Mutating a nanobody against a Eubacteriales ATPase

The starting design was a 120-residue nanobody set against an ATPase from Eubacteriales, or possibly one domain of it.

Target sequence: MKVRKRDGSLQSFDIDKIKLTLERVSDSLNMPFTGSDLRILTKVIEEEVLKTSKEVIDSGEIHKIVVDTLVKFNFKQIAEAYDNFK

Starting nanobody: QVQLQESGGGLVQPGGSLRLSCAASGSDLRIFPMGWYRQAPGKQREQVATITHIGVTKYADSVKGRFTISRDNAKNTVYLQMNSLKPEDTAVYYCNADYFEDDYLLEGSWGQGTQVTVSS

In silico complex, binder last:
């Protein structure tokens, strides 16, 4: 699976990059995830991305999946901070 | 891409003060946290202070009460006010910023560093 970035370029989908981003956002807010919460979030996000069955997914679609997953698991403040620049 | 430029380093006596500045430039600047790290000779780079665009700060224990981080979002500039400087504060101070290059990932950028030397 490839991700189409905002500039039209393609990159491989890599769940570890999303995990690192979530860690950086939460740590910067002094709201660090527990290890178990981070594992569940990344698992659900990866499952939702792969469930689209797309060869190429737009980066904006992944952004929405991340925001929706954070809200679903009641991380609303982190979701707002992540989404604030969209 | 985001480029970072530090300034304000120098030589100062123990107990003195310095103010570091770091300005971010580039197109489409969506900078989330900005901050300062430092590295003394032979030591690992360590976090000193960070601040988010909404004003959430984080300090290393060794600098709490002595250093103050602030940010001007309009200028994408972060400042580090360094008071009561000690010889152990001697290091190269690096500016760091995490920014959204695309819709879903943070990317990091580092400045070239500015030397701070605290000696008698």
């Amino acid at each position: 699976m490839k991700v189409r970035k905002r500039d039209g370029s393609l990159q491989s989908f890599d769940i570890d990059k999303i995990k690192l981003t979530l860690e950086r956002v939460s740590d910067s807010l002094n709201m660090p995830f527990t290890g178990s919460d981070l594992r569940i979030l990344t698992k659900v996000i990866e499952e939702e991305v792969l469930k689209t069955s797309k060869e190429v997914i737009d980066s904006g679609e992944i952004h929405k999946i991340v925001v929706d997953t954070l809200v679903k698991f009641n991380f609303k403040q982190i979701a707002e901070a992540y989404d604030n620049f969209k | 891409q985001v480029q970072l430029q530090e300034s304000g380093g120098g030589l100062v006596q123990p107990g003195g003060s310095l103010r570091l500045s770091c300005a971010a430039s580039g197109s489409d600047l969506r900078i989330f946290p900005m901050g300062w790290y430092r590295q003394a000779p032979g030591k690992q780079r360590e976090q000193v202070a960070t601040i988010t665009h909404i004003g959430v700060t984080k300090y290393a224990d060794s600098v709490k009460g002595r250093f103050t981080i602030s940010r001007d979002n309009a200028k994408n500039t972060v400042y580090l006010q360094m008071n009561s400087l000690k010889p152990e504060d001697t290091a190269v101070y690096y500016c760091n910023a995490d920014y959204f290059e695309d819709d879903y990932l943070l990317e990091g950028s580092w400045g070239q560093g500015t030397q701070v030397t605290v000696s008698s």

Every structure and binding outcome here was predicted by computer, and none was measured. Residues were numbered sequentially along each chain, without an antibody numbering scheme.

All three binder loops met the target. In CDR1, Phe32 lay against the target's Val25, Ser28, Leu29, Ala81 and Phe85, while CDR2 reached the stretch from Ser28 to Asn30, as well as Phe85. In CDR3, Asp98, Asp102 and Asp103 formed salt bridges with the target's Arg24, Lys5 and Arg6, respectively, and Tyr104 sat among its Val3, Ile18, Ser59, Ile62 and His63. This design was the first template, meaning the best design so far, from which each mutant was made and against which it was judged.

1. The mutant carrying D28F, I54L and Y104W was predicted to bind far more loosely than the template. The binder's Asp28 had only grazed the target's Arg6, and its Ile54 had no stable partner, whereas Tyr104 had been well surrounded. Tryptophan may have been too bulky for that pocket, but no reliable pose emerged to test the idea.

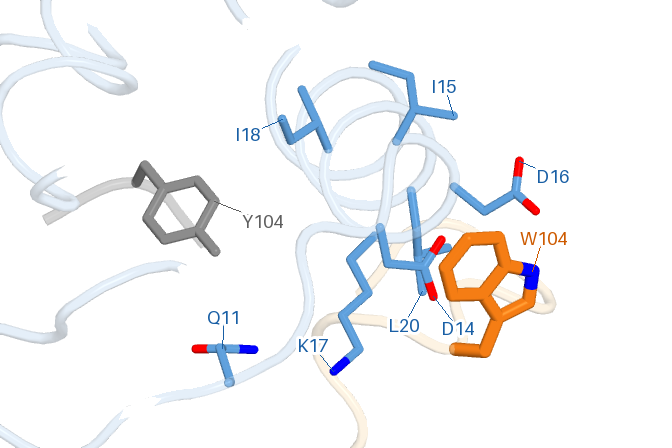
Y104W overlaid on the template's pose near target Asp14, Lys17 and Ile18, with the old side chain gray, the new one orange and target residues blue. In every panel, a dashed line is a polar contact in that particular model; the discussion ignores those that don't recur across predictions.

2. After I31Y and F100W, the modelled binder held the target much more loosely than the template did. Binder Ile31 had brushed the target's Phe85, and Phe100 had rested on its Tyr82 and Phe85. Both replacements added bulk beside this aromatic patch and may have crowded it, although the mutant's placement was too uncertain to tell.

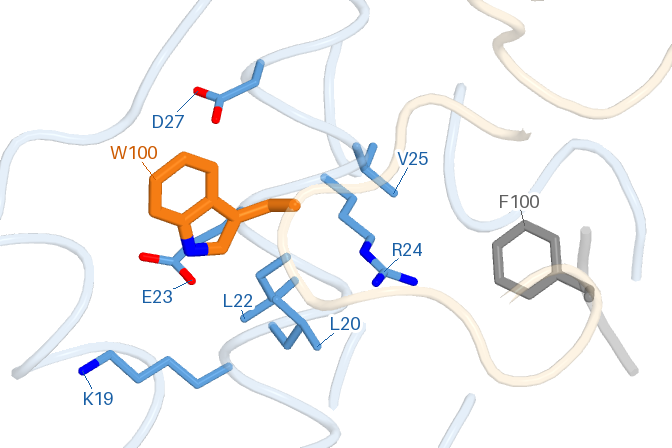
F100W overlaid on the template's pose near target Leu20, Arg24 and Val25.

3. With L29G, P33L and T52V in place, predicted binding rose sharply. Binder position 29 had no lasting contact before or after. Leu33 lay on the target's Ser28 as proline had, and Val52 added target Leu29 to threonine's contact with Ser28. Swapping a hydroxyl for a methyl plausibly suited that leucine, though the credit could not be divided. The binder's His53 also gained Ala81 and Asn84, while its Asp102 lost the salt bridge to Lys5. This mutant became the template.

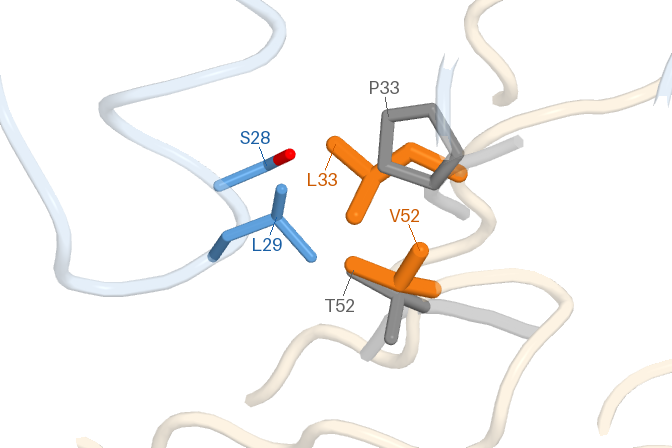
T52V and P33L beside target Ser28 and Leu29.

4. As a result of R30W, T57N and L106F, predicted affinity was lost. Binder Trp30 left the target's Arg6, which had been an awkward neighbour for arginine, and lay on Asn84 and Phe85. However, the binder's Phe32 and His53 both lost Phe85, so the large ring may have displaced them. Binder Asn57 only skimmed target Asn30, as threonine had, and Phe106 gave up leucine's faint contact with Arg24.

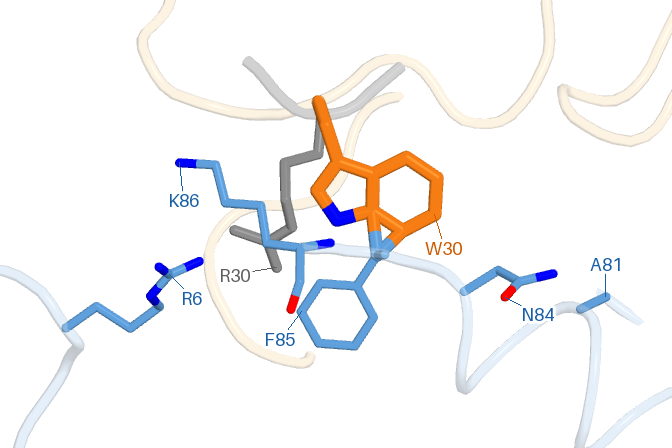
R30W among target Arg6, Asn84 and Phe85.

5. The mutant with L33P and I54Y behaved, in the model, as a severely compromised binder. It returned binder position 33 to proline, removing the leucine from the target's Ser28, and put a large ring where Ile54 had lightly touched target Leu29, Ala81 and Asn84. Either might have disturbed the fit, and no dependable pose was available to distinguish them.

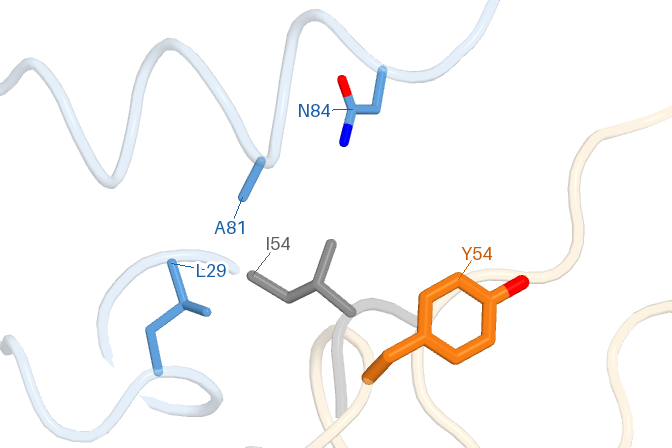
I54Y overlaid on the template's pose near target Leu29, Ala81 and Asn84.

6. R30L, F100L and Y104S gave a binder that was likely far looser than the template. Binder Leu30 only grazed the target's Asn84 and Phe85, and Leu100 kept Tyr82 and Phe85 but lost Thr21. In this template, binder Tyr104 had adopted a different position, against target Lys17 and Ile18 with a hydrogen bond to the backbone of Asp14. Serine left only glancing contacts. All three side chains shrank, and the lost packing probably contributed.

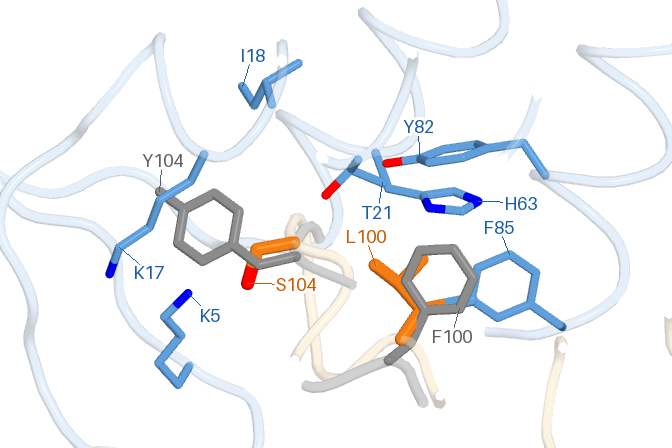
Y104S and F100L near target Lys17, Ile18, Thr21, Tyr82 and Phe85.

7. After L33I and V56I, the binder was expected to grip the target more loosely than the template did. Binder Ile33 still lay on the target's Ser28, but Ile56 scarcely reached Leu29, where valine had sat well. The binder's His53 lost Asn84, although its Lys58 gained a hydrogen bond to Asn30. Since both mutations stayed hydrophobic, shape seemed the likelier problem.

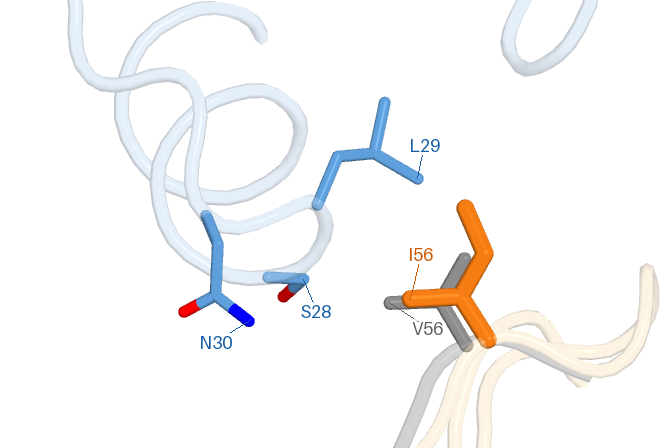
V56I beside target Ser28, Leu29 and Asn30.

8. With R30M and E107Q in place, predicted binding stayed level. Binder Met30 removed the positive charge near the target's Arg6 but traded contacts with Arg6 and Phe85 for one with Asn84, changes that may have offset each other. Binder Gln107 stayed at the fringe of target Arg24, like the glutamate. The template was retained.

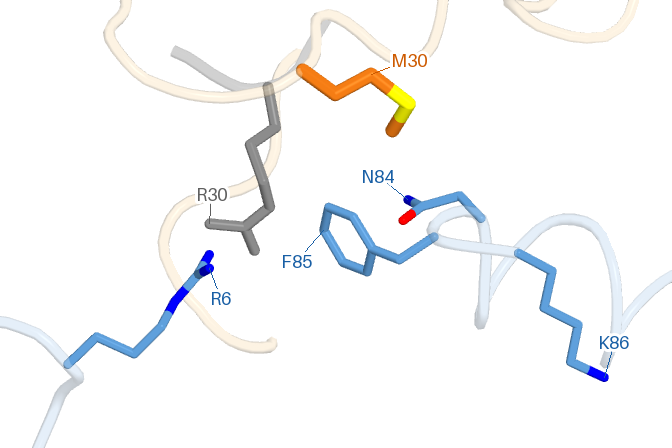
R30M near target Arg6, Asn84 and Phe85.

9. As a result of V52P and H53F, much of the predicted affinity was lost. Binder Pro52 kept the target's Ser28 but let go of Leu29, and Phe53 kept Phe85 but left Ala81 and Asn84. The binder's Leu33 also came off Ser28. Proline restricts the backbone and phenylalanine lacks histidine's polar nitrogens, so the pair may have reseated CDR2 unfavourably, despite a new backbone hydrogen bond from its Val56 to Ser28.

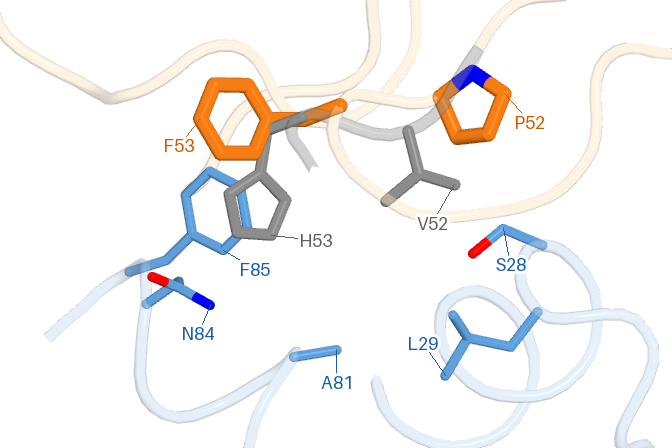
H53F and V52P near target Ser28, Leu29, Ala81, Asn84 and Phe85.

10. The mutant with R30D and F100R emerged as an improved binder in the prediction. Binder Asp30 replaced a like-charge encounter with the target's Arg6 with a salt bridge, an appealing explanation that was not tested alone. Binder Arg100 brought its own positive charge near Arg6 and lost Thr21 and Tyr82, but kept Phe85 and hydrogen-bonded to the backbone of Asp83. New hydrogen bonds also linked the binder's Tyr37 and Asn96 to Arg24, and its His53 to the backbone of Ala81. This mutant became the template.

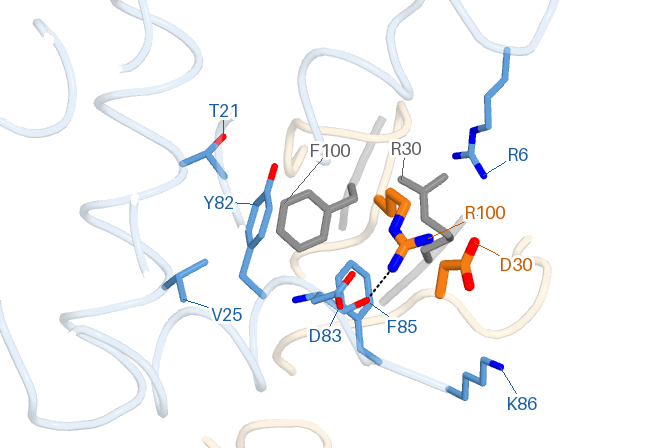
F100R and R30D near target Arg6, Tyr82, Asp83 and Phe85.

11. F32W and Y104K produced a binder that was probably much looser than the template. Binder Phe32 had lain on the target's Val25, Ala81 and Phe85, and Tyr104 had been back in the pocket lined by Val3, Ile18 and Ile62. A larger ring at the first site and a charge at the second could both have fitted poorly, but the model found no convincing pose.

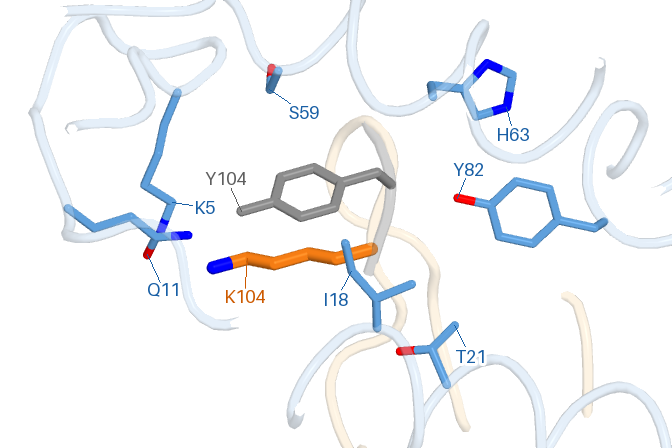
Y104K overlaid on the template's pose near target Ile18, Ser59, His63 and Tyr82.

12. After F32I and R100D, the computed hold on the target was far weaker than the template's. Binder Asp100 looked well matched, forming a salt bridge with the target's Arg6 and a hydrogen bond to the backbone of Lys86. Binder Ile32, however, lost Val25 and Ala81, and His53 lost its bond to Ala81. The added charge pairing apparently could not make up for the loosened packing.

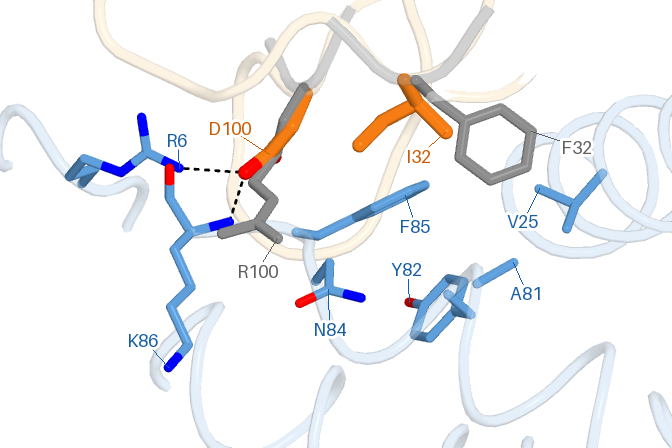
R100D and F32I near target Arg6, Val25, Ala81, Phe85 and Lys86.

13. With D102E, Y104N and L105Y in place, predicted binding fell steeply. The binder's longer Glu102 reached the backbone of target Asp7 but also approached its negative charge. Binder Asn104 bonded to the backbone of Ser59 yet lost Val3, Ile18 and His63, and Tyr105 lost Ile18 as well. Binder Asp103 also gave up hydrogen bonds to Ser59 and Gly60. Leaving the hydrophobic Ile18 uncovered was one plausible cost.

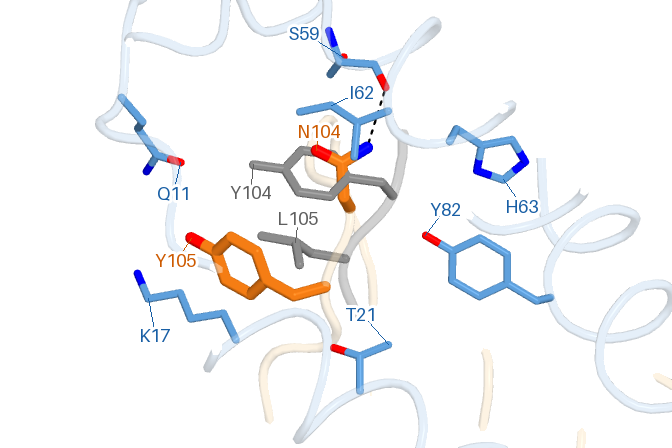
Y104N and L105Y near target Lys17, Ser59, Ile62 and His63.

14. As a result of F32Q, I54V and D103S, a great deal of modelled affinity was lost. The binder's polar Gln32 made no lasting contact with the patch phenylalanine had covered, and Val54 lost isoleucine's light contacts. Binder Ser103 still hydrogen-bonded to the target's Ser59, but lacked aspartate's salt bridge to Arg6 and bond to Gly60. Both the hydrophobic and the charged losses could have mattered.

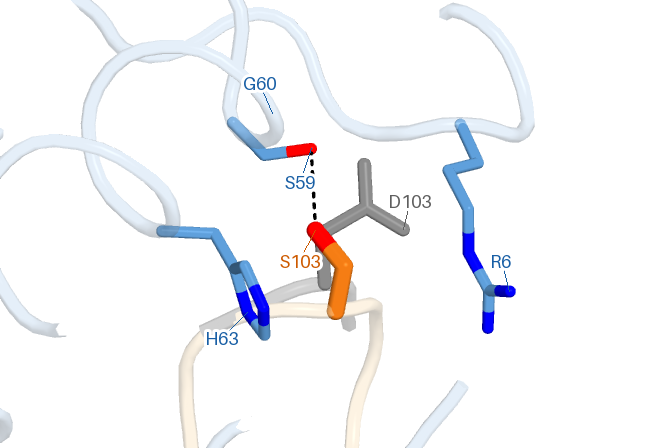
D103S among target Arg6, Ser59, Gly60 and His63.

15. The mutant with K58A, R100S and D102K was computed to be a badly compromised binder. Binder Ala58 could not form lysine's hydrogen bond to the backbone of target Asp27, and Ser100 stayed on Phe85 but lost the bond to Asp83. Binder Lys102 left Lys5 and Ser59 to lie against Arg6. That basic surface presumably suited an acid better than another positive charge.

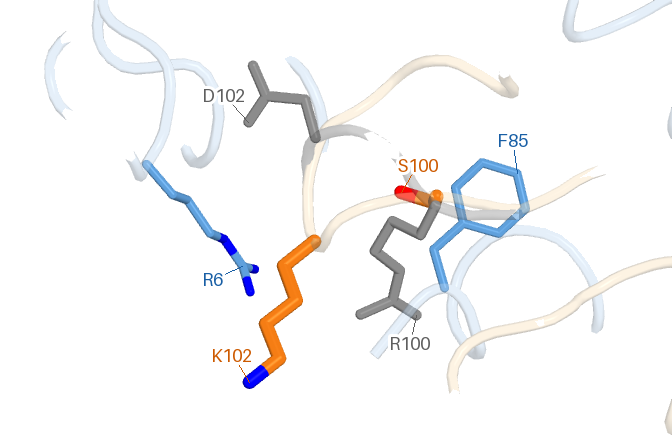
D102K and R100S near target Arg6 and Phe85, with the template overlaid on the mutant's pose.

16. R100F and G108E gave a binder that was likely tighter than the template. The restored binder Phe100 lay on the target's Tyr82, made a backbone hydrogen bond to Lys86 and removed the positive charge near Arg6. Binder Glu108 just reached target Arg24, where glycine had made no stable contact, and may have added some attraction. The binder's Leu106 also settled against Arg24, while its Phe32 and His53 left Phe85. The two mutations shared the credit, and both were kept.

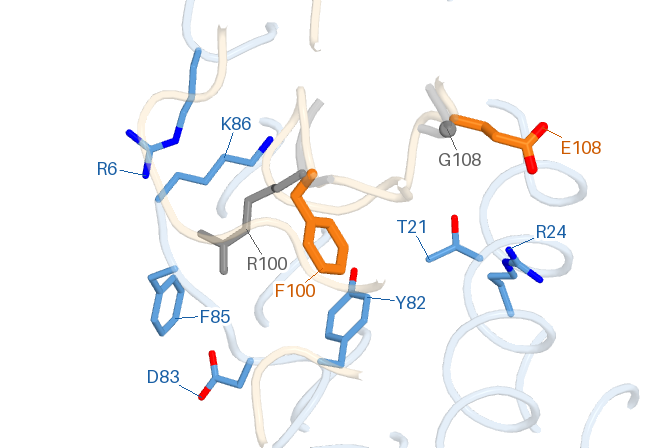
R100F and G108E near target Arg6, Arg24, Tyr82 and Lys86.

That last mutant was the best overall, with a confidently modelled interface and far stronger predicted binding than the start. It carried L29G, R30D, P33L, T52V and G108E.

Final nanobody: QVQLQESGGGLVQPGGSLRLSCAASGSDGDIFLMGWYRQAPGKQREQVATIVHIGVTKYADSVKGRFTISRDNAKNTVYLQMNSLKPEDTAVYYCNADYFEDDYLLEESWGQGTQVTVSS

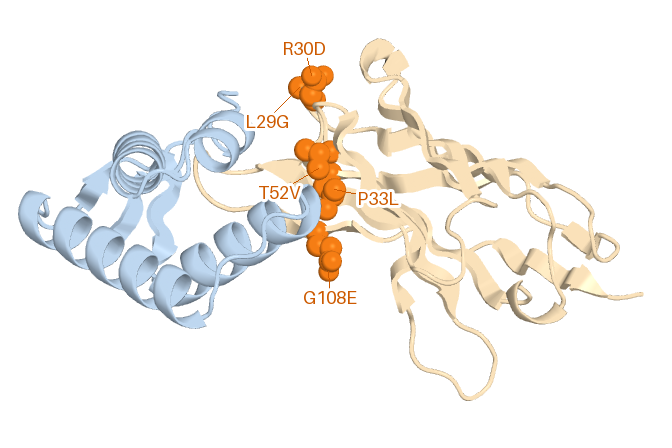
The final complex, with the target pale blue, the binder pale orange and side chains that differ from the start as orange spheres.

What did this target want? The predictions favoured binder Tyr104 in the pocket around the target's Ile18 and Ile62, with Leu105 alongside, and binder Phe32 over Val25 and Ala81. Every mutant replacing either aromatic fared much worse, though always with other mutations present. Around target Ser28 and Leu29, the preferred binder residues were the modest hydrophobes Leu33, Val52 and Val56, with His53 and Lys58 hydrogen-bonding to the target's backbone nearby.

The predictions also favoured acids facing the target's basic residues: binder Asp103 at Arg6, Asp102 beside Lys5, and Asp98 at Arg24, supported by Tyr37 and Asn96. Binder Asp30 was carried forward, although its salt bridge was not among the final contacts. Position 100 accommodated arginine but ended as phenylalanine against target Tyr82.

The changes to avoid, judging from these combined mutations, were tryptophan at binder positions 32, 100 or 104, proline at 52, lysine at 102, and trading the aromatic packing at 32 or 104 for smaller or charged side chains.